Nanobody variants against a gramicidin synthase carrier domain

A methionine on a helix offers a hydrophobic foothold amid polar and acidic neighbours on this target, the carrier domain of linear gramicidin synthase subunit C from Brevibacillus parabrevis.

Target sequence: APRTPTEEMVANIWAQLLSVEKIGVHDDFFERGGHSLLATQAISRLRQAFGVELPLRMLFDHPTTAAISTQIASLL

Starting nanobody (VHH): QLQLVESGGGLVQAGGSMRLSCAASGSGPLIFVGWHRQAPGKQRELVAAIANTVTVYDDSVKGRFTISRDNTKNTVYLQMNSLKVEDTAVYYCARINIARSMYDYWGQGTQVTVSS

Predicted complex (target, then binder):
Amino acid sequence: APRTPTEEMVANIWAQLLSVEKIGVHDDFFERGGHSLLATQAISRLRQAFGVELPLRMLFDHPTTAAISTQIASLL
Amino acid sequence: QLQLVESGGGLVQAGGSMRLSCAASGSGPLIFVGWHRQAPGKQRELVAAIANTVTVYDDSVKGRFTISRDNTKNTVYLQMNSLKVEDTAVYYCARINIARSMYDYWGQGTQVTVSS
Repeated sequence: APRTPTEEMVANIWAQLLSVEKIGVHDDFFERGGHSLLATQAISRLRQAFGVELPLRMLFDHPTTAAISTQIASLL
Repeated sequence: QLQLVESGGGLVQAGGSMRLSCAASGSGPLIFVGWHRQAPGKQRELVAAIANTVTVYDDSVKGRFTISRDNTKNTVYLQMNSLKVEDTAVYYCARINIARSMYDYWGQGTQVTVSS
């Protein structure tokens, strides 16, 4: 389960994009059905929600909710 | 200092509607806000959150609850429709500190009771 508000928001965004009810904090975006187009959409939503500049490669490098949430916090 | 005050709770019959308000006083805008609830004997859980223009909802309330923000009143709302007995809980609003990955201010809570 998500442990921080950032993880909660990211997990919800992943769930919406991947059309699943919920996403665990260690579930890999790409193993749960993510692909390049969805990854672009995911990054766009994260930029919009958190106001940070996230390059697309960040999701490929940090594909879980927990990992990318840590990266988002570090950019602030 | 920022203070958050919830209002709008009370008793409502199942199937009814209710709107909760979270007003901020004495400080800056409410950009990142979450509504949480805690039912007796259960852990506090996120119900809905708003960050800039992005909204997220717990699956149990999707389609029934709507979170919104009025920047002119520095107030965040939770519109609750089609209420169920299991929605009975104390509802809290909290400001999200994104940089610290935490909720840094919490309201005192407002009781919502849904009767069958």

All structures and binding outcomes here are computed rather than measured, reflecting how a structure prediction model rates each variant's interface. Numbering runs sequentially along each chain, and residues belong to the nanobody unless marked as the target's. Each round makes one change to the running best, initially the starting nanobody, which meets the target through its CDR2 and CDR3 loops and nearby framework.

Round 1. What happens on changing Tyr103 to Thr in CDR3?

Result: Computed binding goes down. Tyrosine rests against target Pro5 and hydrogen bonds to target Glu8, whereas the threonine variant cannot be placed reliably. Threonine keeps a hydroxyl but probably lacks the reach and flat surface to serve both partners.

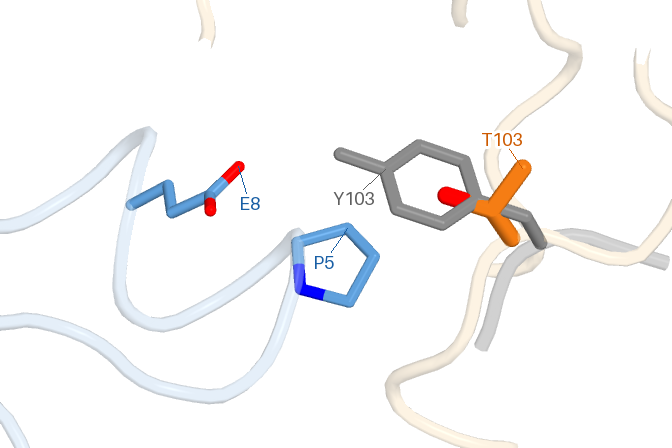
Tyr103 to Thr near target Pro5 and Glu8, with the old side chain gray, the new one orange and target residues blue. The close-ups each come from a single predicted structure, whose polar contacts are dashed; the text follows the consensus of the predictions, so the two can differ.

Round 2. What does Thr53 to Tyr do in CDR2?

Result: Predicted affinity stays about level, so threonine remains. Neither side chain touches the target consistently, which may explain the tolerance. Elsewhere, Ser101 gains a hydrogen bond to target Thr6, and Ala51 loses contact with target Met9.

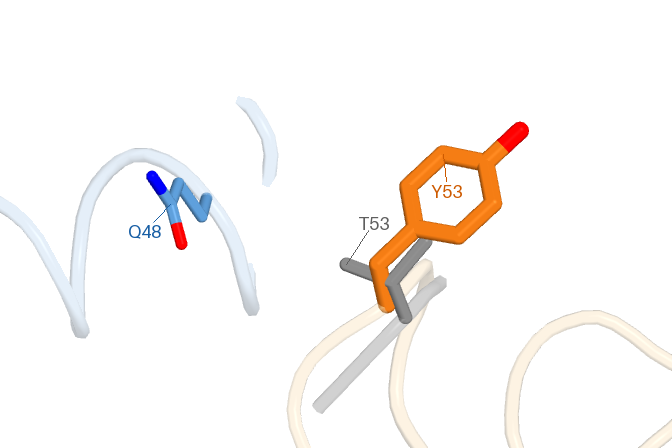
Thr53 to Tyr, shown with target Gln48.

Round 3. How does Asn52 to Glu fare in CDR2?

Result: It is predicted to destabilize the complex. Asparagine hydrogen bonds to the backbone of target Gln48 and Ala49, and no dependable arrangement emerges with glutamate. A likely reason is that backbone carbonyls near a helix end need a donor, which a carboxylate lacks.

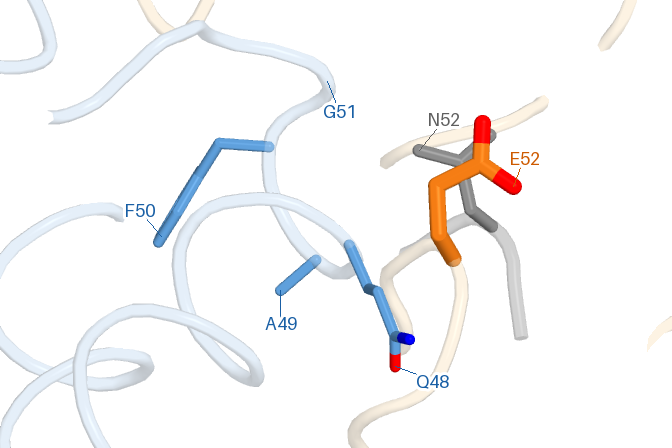
Asn52 to Glu beside target Gln48, Ala49, Phe50 and Gly51.

Round 4. What follows from Ile98 to Val in CDR3?

Result: Computed binding hardly moves, and isoleucine stays. Both residues lie against target Phe50 and Leu76, so this hydrophobic patch appears to accept the shorter chain. Phe32 also comes into contact with target Phe50.

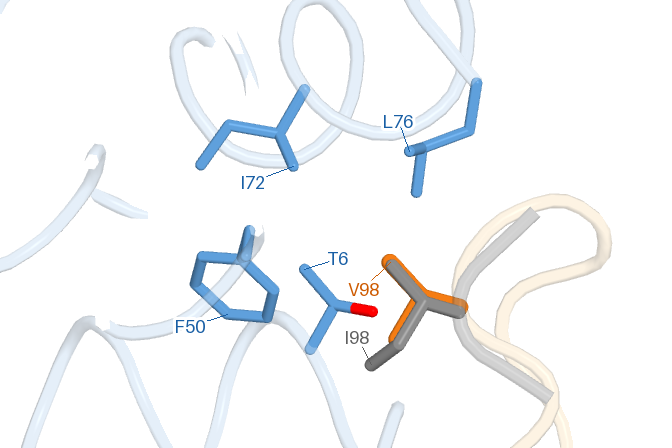
Ile98 to Val with target Phe50, Ile72 and Leu76.

Round 5. What is the effect of Val54 to Ile in CDR2?

Result: Expected affinity is much the same, and valine stays. Isoleucine preserves the packing against target Gln48 and Ala49 and also reaches target Ile13 and Arg45. Touching more residues brings no evident benefit here.

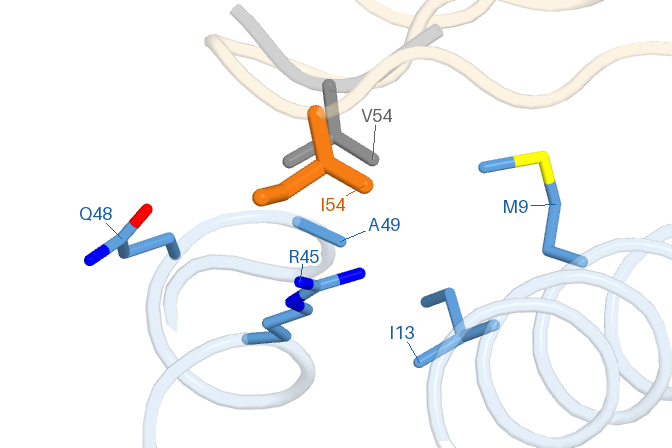
Val54 to Ile among target Ile13, Arg45, Gln48 and Ala49.

Round 6. What comes of Val56 to His in CDR2?

Result: The modelled interface deteriorates. Valine sits against target Met9 and Asn12, while the histidine variant's placement is uncertain. A rigid, polar ring may fit poorly against this helix face.

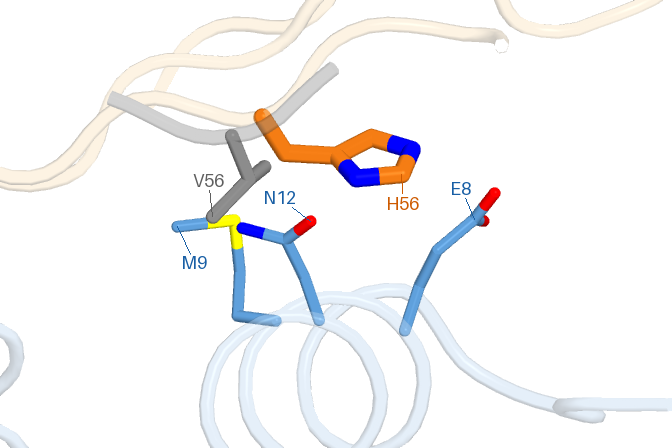
Val56 to His near target Glu8, Met9 and Asn12.

Round 7. How does the complex respond to Val54 to Met?

Result: The change is expected to reduce affinity. Valine's contacts with target Gln48 and Ala49 give way to an unresolved binding mode. Since isoleucine is tolerated, this position may prefer a compact, beta-branched side chain to a long, flexible one.

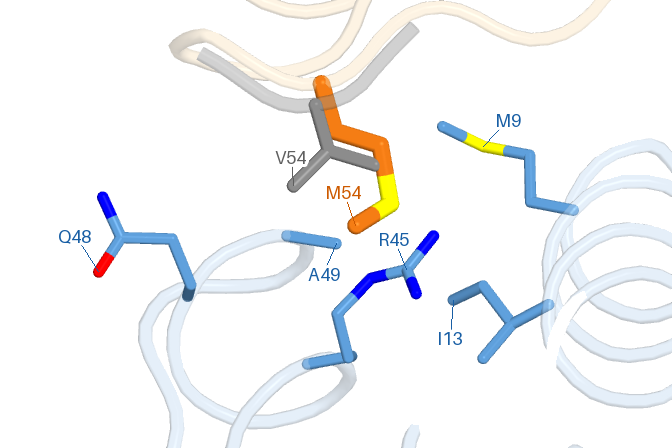
Val54 to Met with target Ile13, Arg45, Gln48 and Ala49.

Round 8. What does Thr55 to Gln do in CDR2?

Result: Computed binding goes up, and Gln55 joins the running best. Threonine only grazes target Gln16, and glutamine has no lasting partner, so local contacts do not explain the gain. A hydrogen bond does appear between Ser101 and target Thr6, but it also appears in round 2 without benefit.

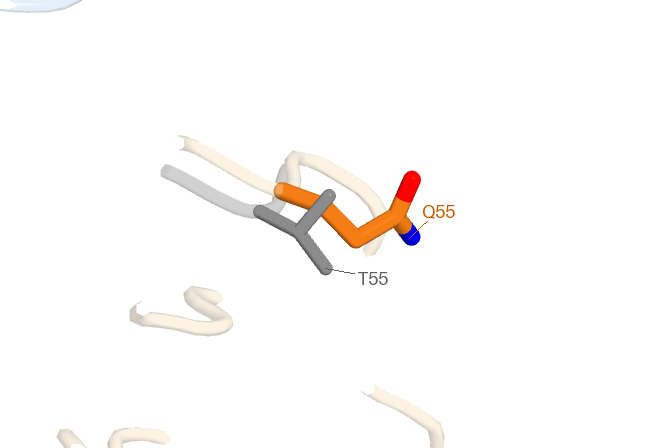
Thr55 to Gln, with no target residue close enough to be drawn.

Round 9. What happens with Ile96 to Leu in CDR3?

Result: A less stable complex is predicted. Isoleucine leans on target Pro5, and the leucine variant finds no convincing fit. The two residues are the same size, so the position of the branch probably matters.

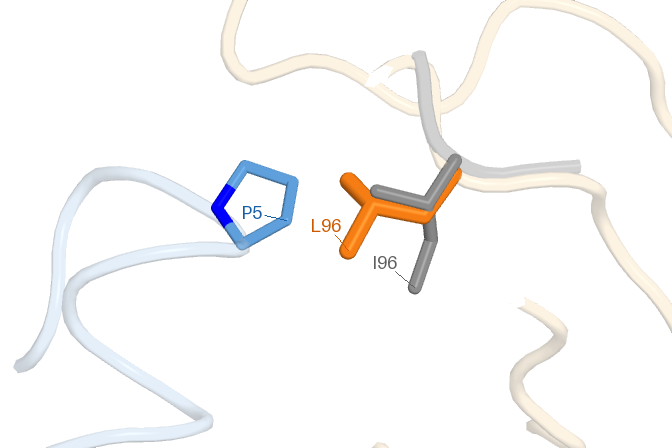
Ile96 to Leu beside target Pro5.

Round 10. How does Ser101 to Asp fare in CDR3?

Result: The modelled interface improves greatly, and Asp101 is carried forward. Serine hydrogen bonds only to target Thr6. Aspartate nestles against target Thr4 and Thr6, hydrogen bonds to both, and also engages the latter's backbone. A carboxylate plausibly suits this helix start, where hydroxyls and free backbone amides offer donors. The gain comes although Asp58 loses a salt bridge to target Lys22 and Ile98 leaves target Leu76.

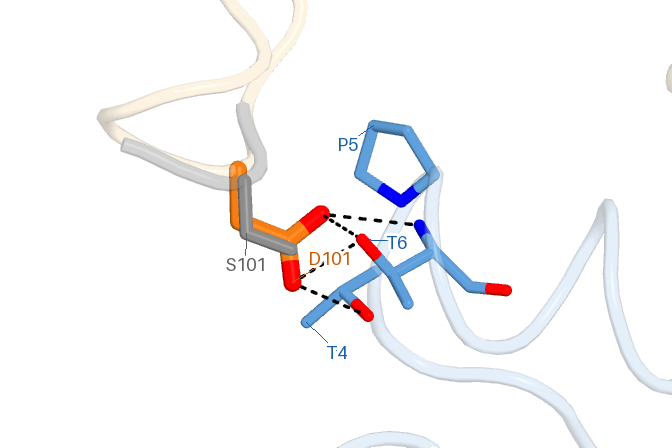
Ser101 to Asp at target Thr4, Pro5 and Thr6.

Round 11. What follows from Val56 to Leu?

Result: Computed binding holds steady, and leucine is not kept. Valine now touches target Asn12 and Ile13, and leucine adds target Met9. The Tyr57 backbone gains a hydrogen bond to target Asn12 while framework Leu46 parts from target Glu8, perhaps an even trade.

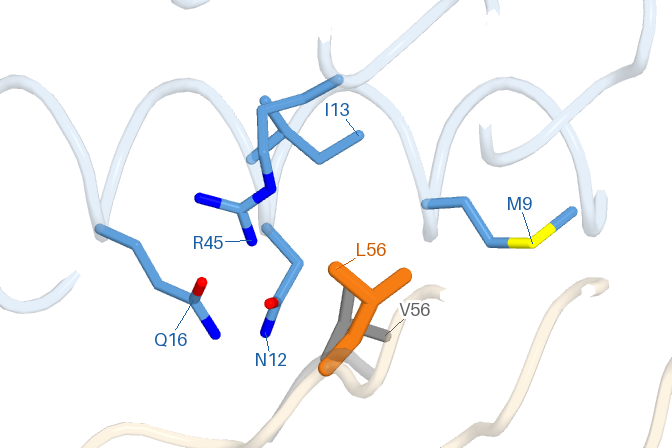
Val56 to Leu facing target Met9, Asn12 and Ile13.

Round 12. What is the effect of Ala51 to Ile in CDR2?

Result: Predicted stability is about the same, so alanine stays. Isoleucine retains the contact with target Ala49 and reaches target Met9, as do the nanobody's Leu46 and Ala49. Asn52, however, now touches target Ala49 without hydrogen bonding to its backbone, which may offset the added packing.

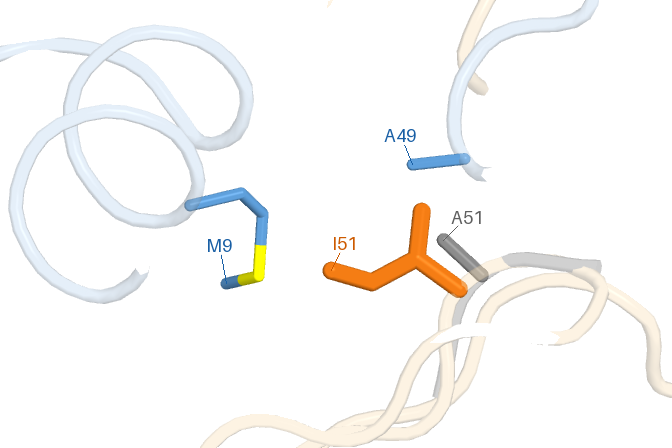
Ala51 to Ile with target Met9 and Ala49.

Round 13. What comes of Asn52 to Pro?

Result: Computed binding drops sharply. Asparagine hydrogen bonds to the backbone of target Ala49, and the proline variant has no trustworthy orientation. Like glutamate, proline cannot donate that bond, and its ring may also distort CDR2.

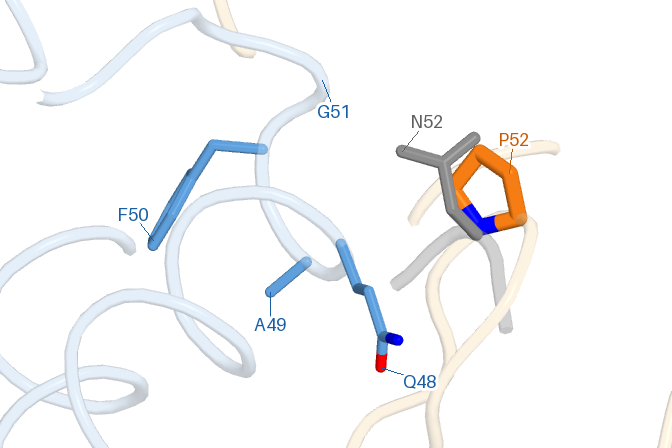
Asn52 to Pro beside target Gln48, Ala49, Phe50 and Gly51.

Round 14. What does Tyr103 to Phe do?

Result: It is expected to reduce affinity. The ring still meets target Pro5, but the packing and hydrogen bond with target Glu8 disappear. Val56 gains contact with target Met9, apparently too little to make up for the missing hydroxyl.

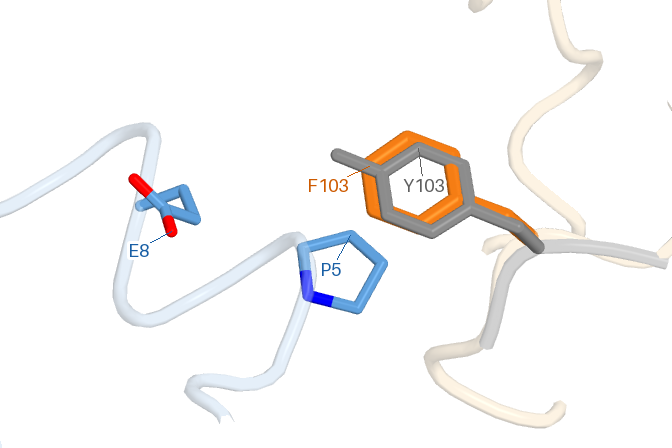
Tyr103 to Phe near target Pro5 and Glu8.

Round 15. How does Tyr103 to Pro fare?

Result: The change is predicted to destabilize the complex severely. Without tyrosine's hold on target Pro5 and Glu8, the nanobody's position is poorly defined. Proline offers neither an aromatic face nor a hydroxyl, and it may bend CDR3.

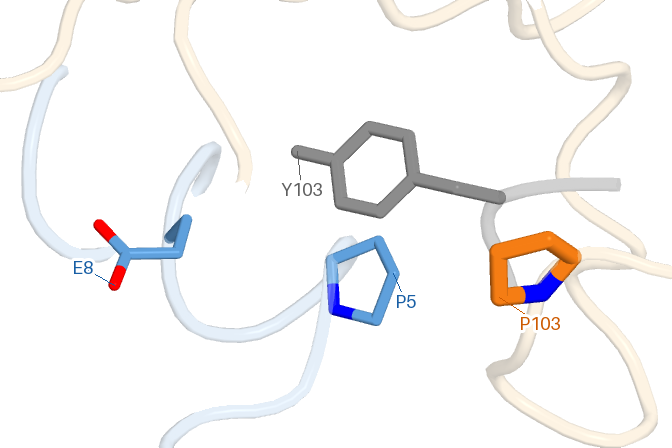
Tyr103 to Pro with target Pro5 and Glu8.

Round 16. What happens with Asp101 to His?

Result: The modelled interface deteriorates badly. Aspartate's hydrogen bonds to target Thr4 and Thr6 give way to an uncertain docking. Histidine is bulkier than aspartate or serine and has no negative charge, so it probably cannot cap the helix.

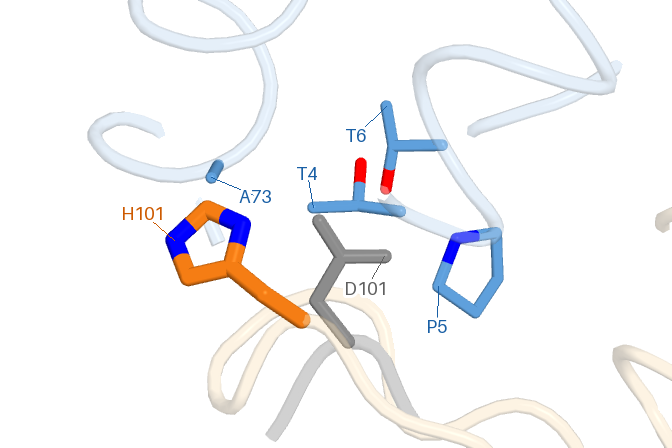
Asp101 to His near target Thr4, Pro5 and Thr6.

Round 17. What follows from Val56 to Thr?

Result: The change is expected to enhance affinity, and Thr56 enters the running best. Threonine keeps valine's contact with target Ile13 and gives up target Asn12, while the nanobody's Ala49 and Ile96 settle against target Met9. Its valine-like shape and greater polarity may suit this partly polar surface, though no new hydrogen bond to the target appears.

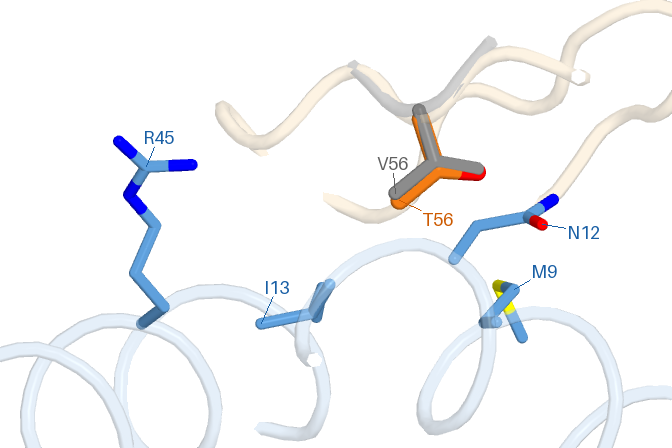
Val56 to Thr facing target Met9, Asn12 and Ile13.

Round 18. What is the effect of Val54 to Tyr?

Result: Computed binding falls steeply. Tyrosine keeps the contacts with target Gln48 and Ala49, adds target Ile13 and Arg45, and hydrogen bonds to target Gln16. Elsewhere, Ala51 replaces the nanobody's Ala49 and Ile96 on target Met9, Thr56 shifts from target Ile13 to target Asn12, and Tyr103 gains packing against target Glu8. These contacts alone do not explain the loss, but the large ring may force a poorer overall fit.

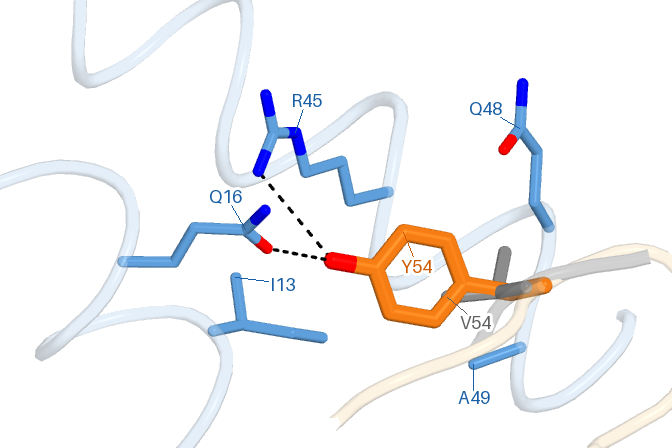
Val54 to Tyr among target Ile13, Gln16, Arg45, Gln48 and Ala49.

The best design overall combines Thr55 to Gln, Ser101 to Asp and Val56 to Thr. Its predicted binding is far better than the starting nanobody's, and its interface is modelled with moderate confidence.

Final sequence: QLQLVESGGGLVQAGGSMRLSCAASGSGPLIFVGWHRQAPGKQRELVAAIANTVQTYDDSVKGRFTISRDNTKNTVYLQMNSLKVEDTAVYYCARINIARDMYDYWGQGTQVTVSS

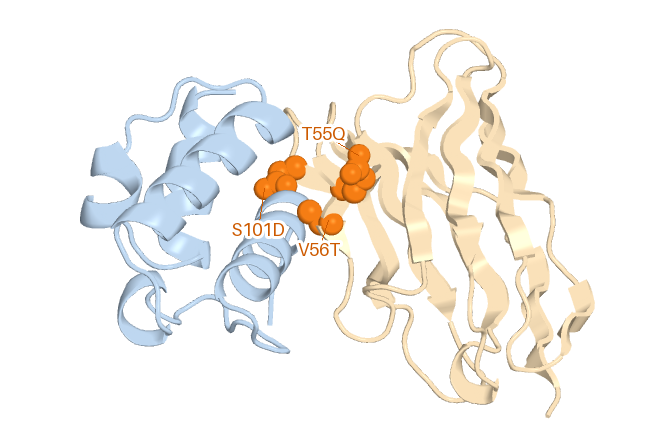
The final complex, with the target pale blue, the nanobody pale orange and side chains that differ from the start as orange spheres.

In CDR3, the predictions favor aspartate at position 101 to accept hydrogen bonds from target Thr4 and Thr6, the largest gain seen. They favor tyrosine at 103, with a ring for target Pro5 and a hydroxyl for target Glu8. Isoleucine suits position 96 against target Pro5 and Met9, while isoleucine or valine at 98 covers target Phe50.

In CDR2, they favor asparagine at 52 as a donor to the backbone of target Ala49, valine or isoleucine at 54 beside target Gln48 and Ala49, and threonine at 56 against target Ile13. Glutamine is preferred at 55, for no clear structural reason. They argue against proline at 52 or 103, glutamate at 52, methionine or tyrosine at 54, histidine at 56 or 101, leucine at 96, and removing the ring or hydroxyl at 103. In these models, the target rewards well-placed hydrogen bonds and compact packing more than added bulk.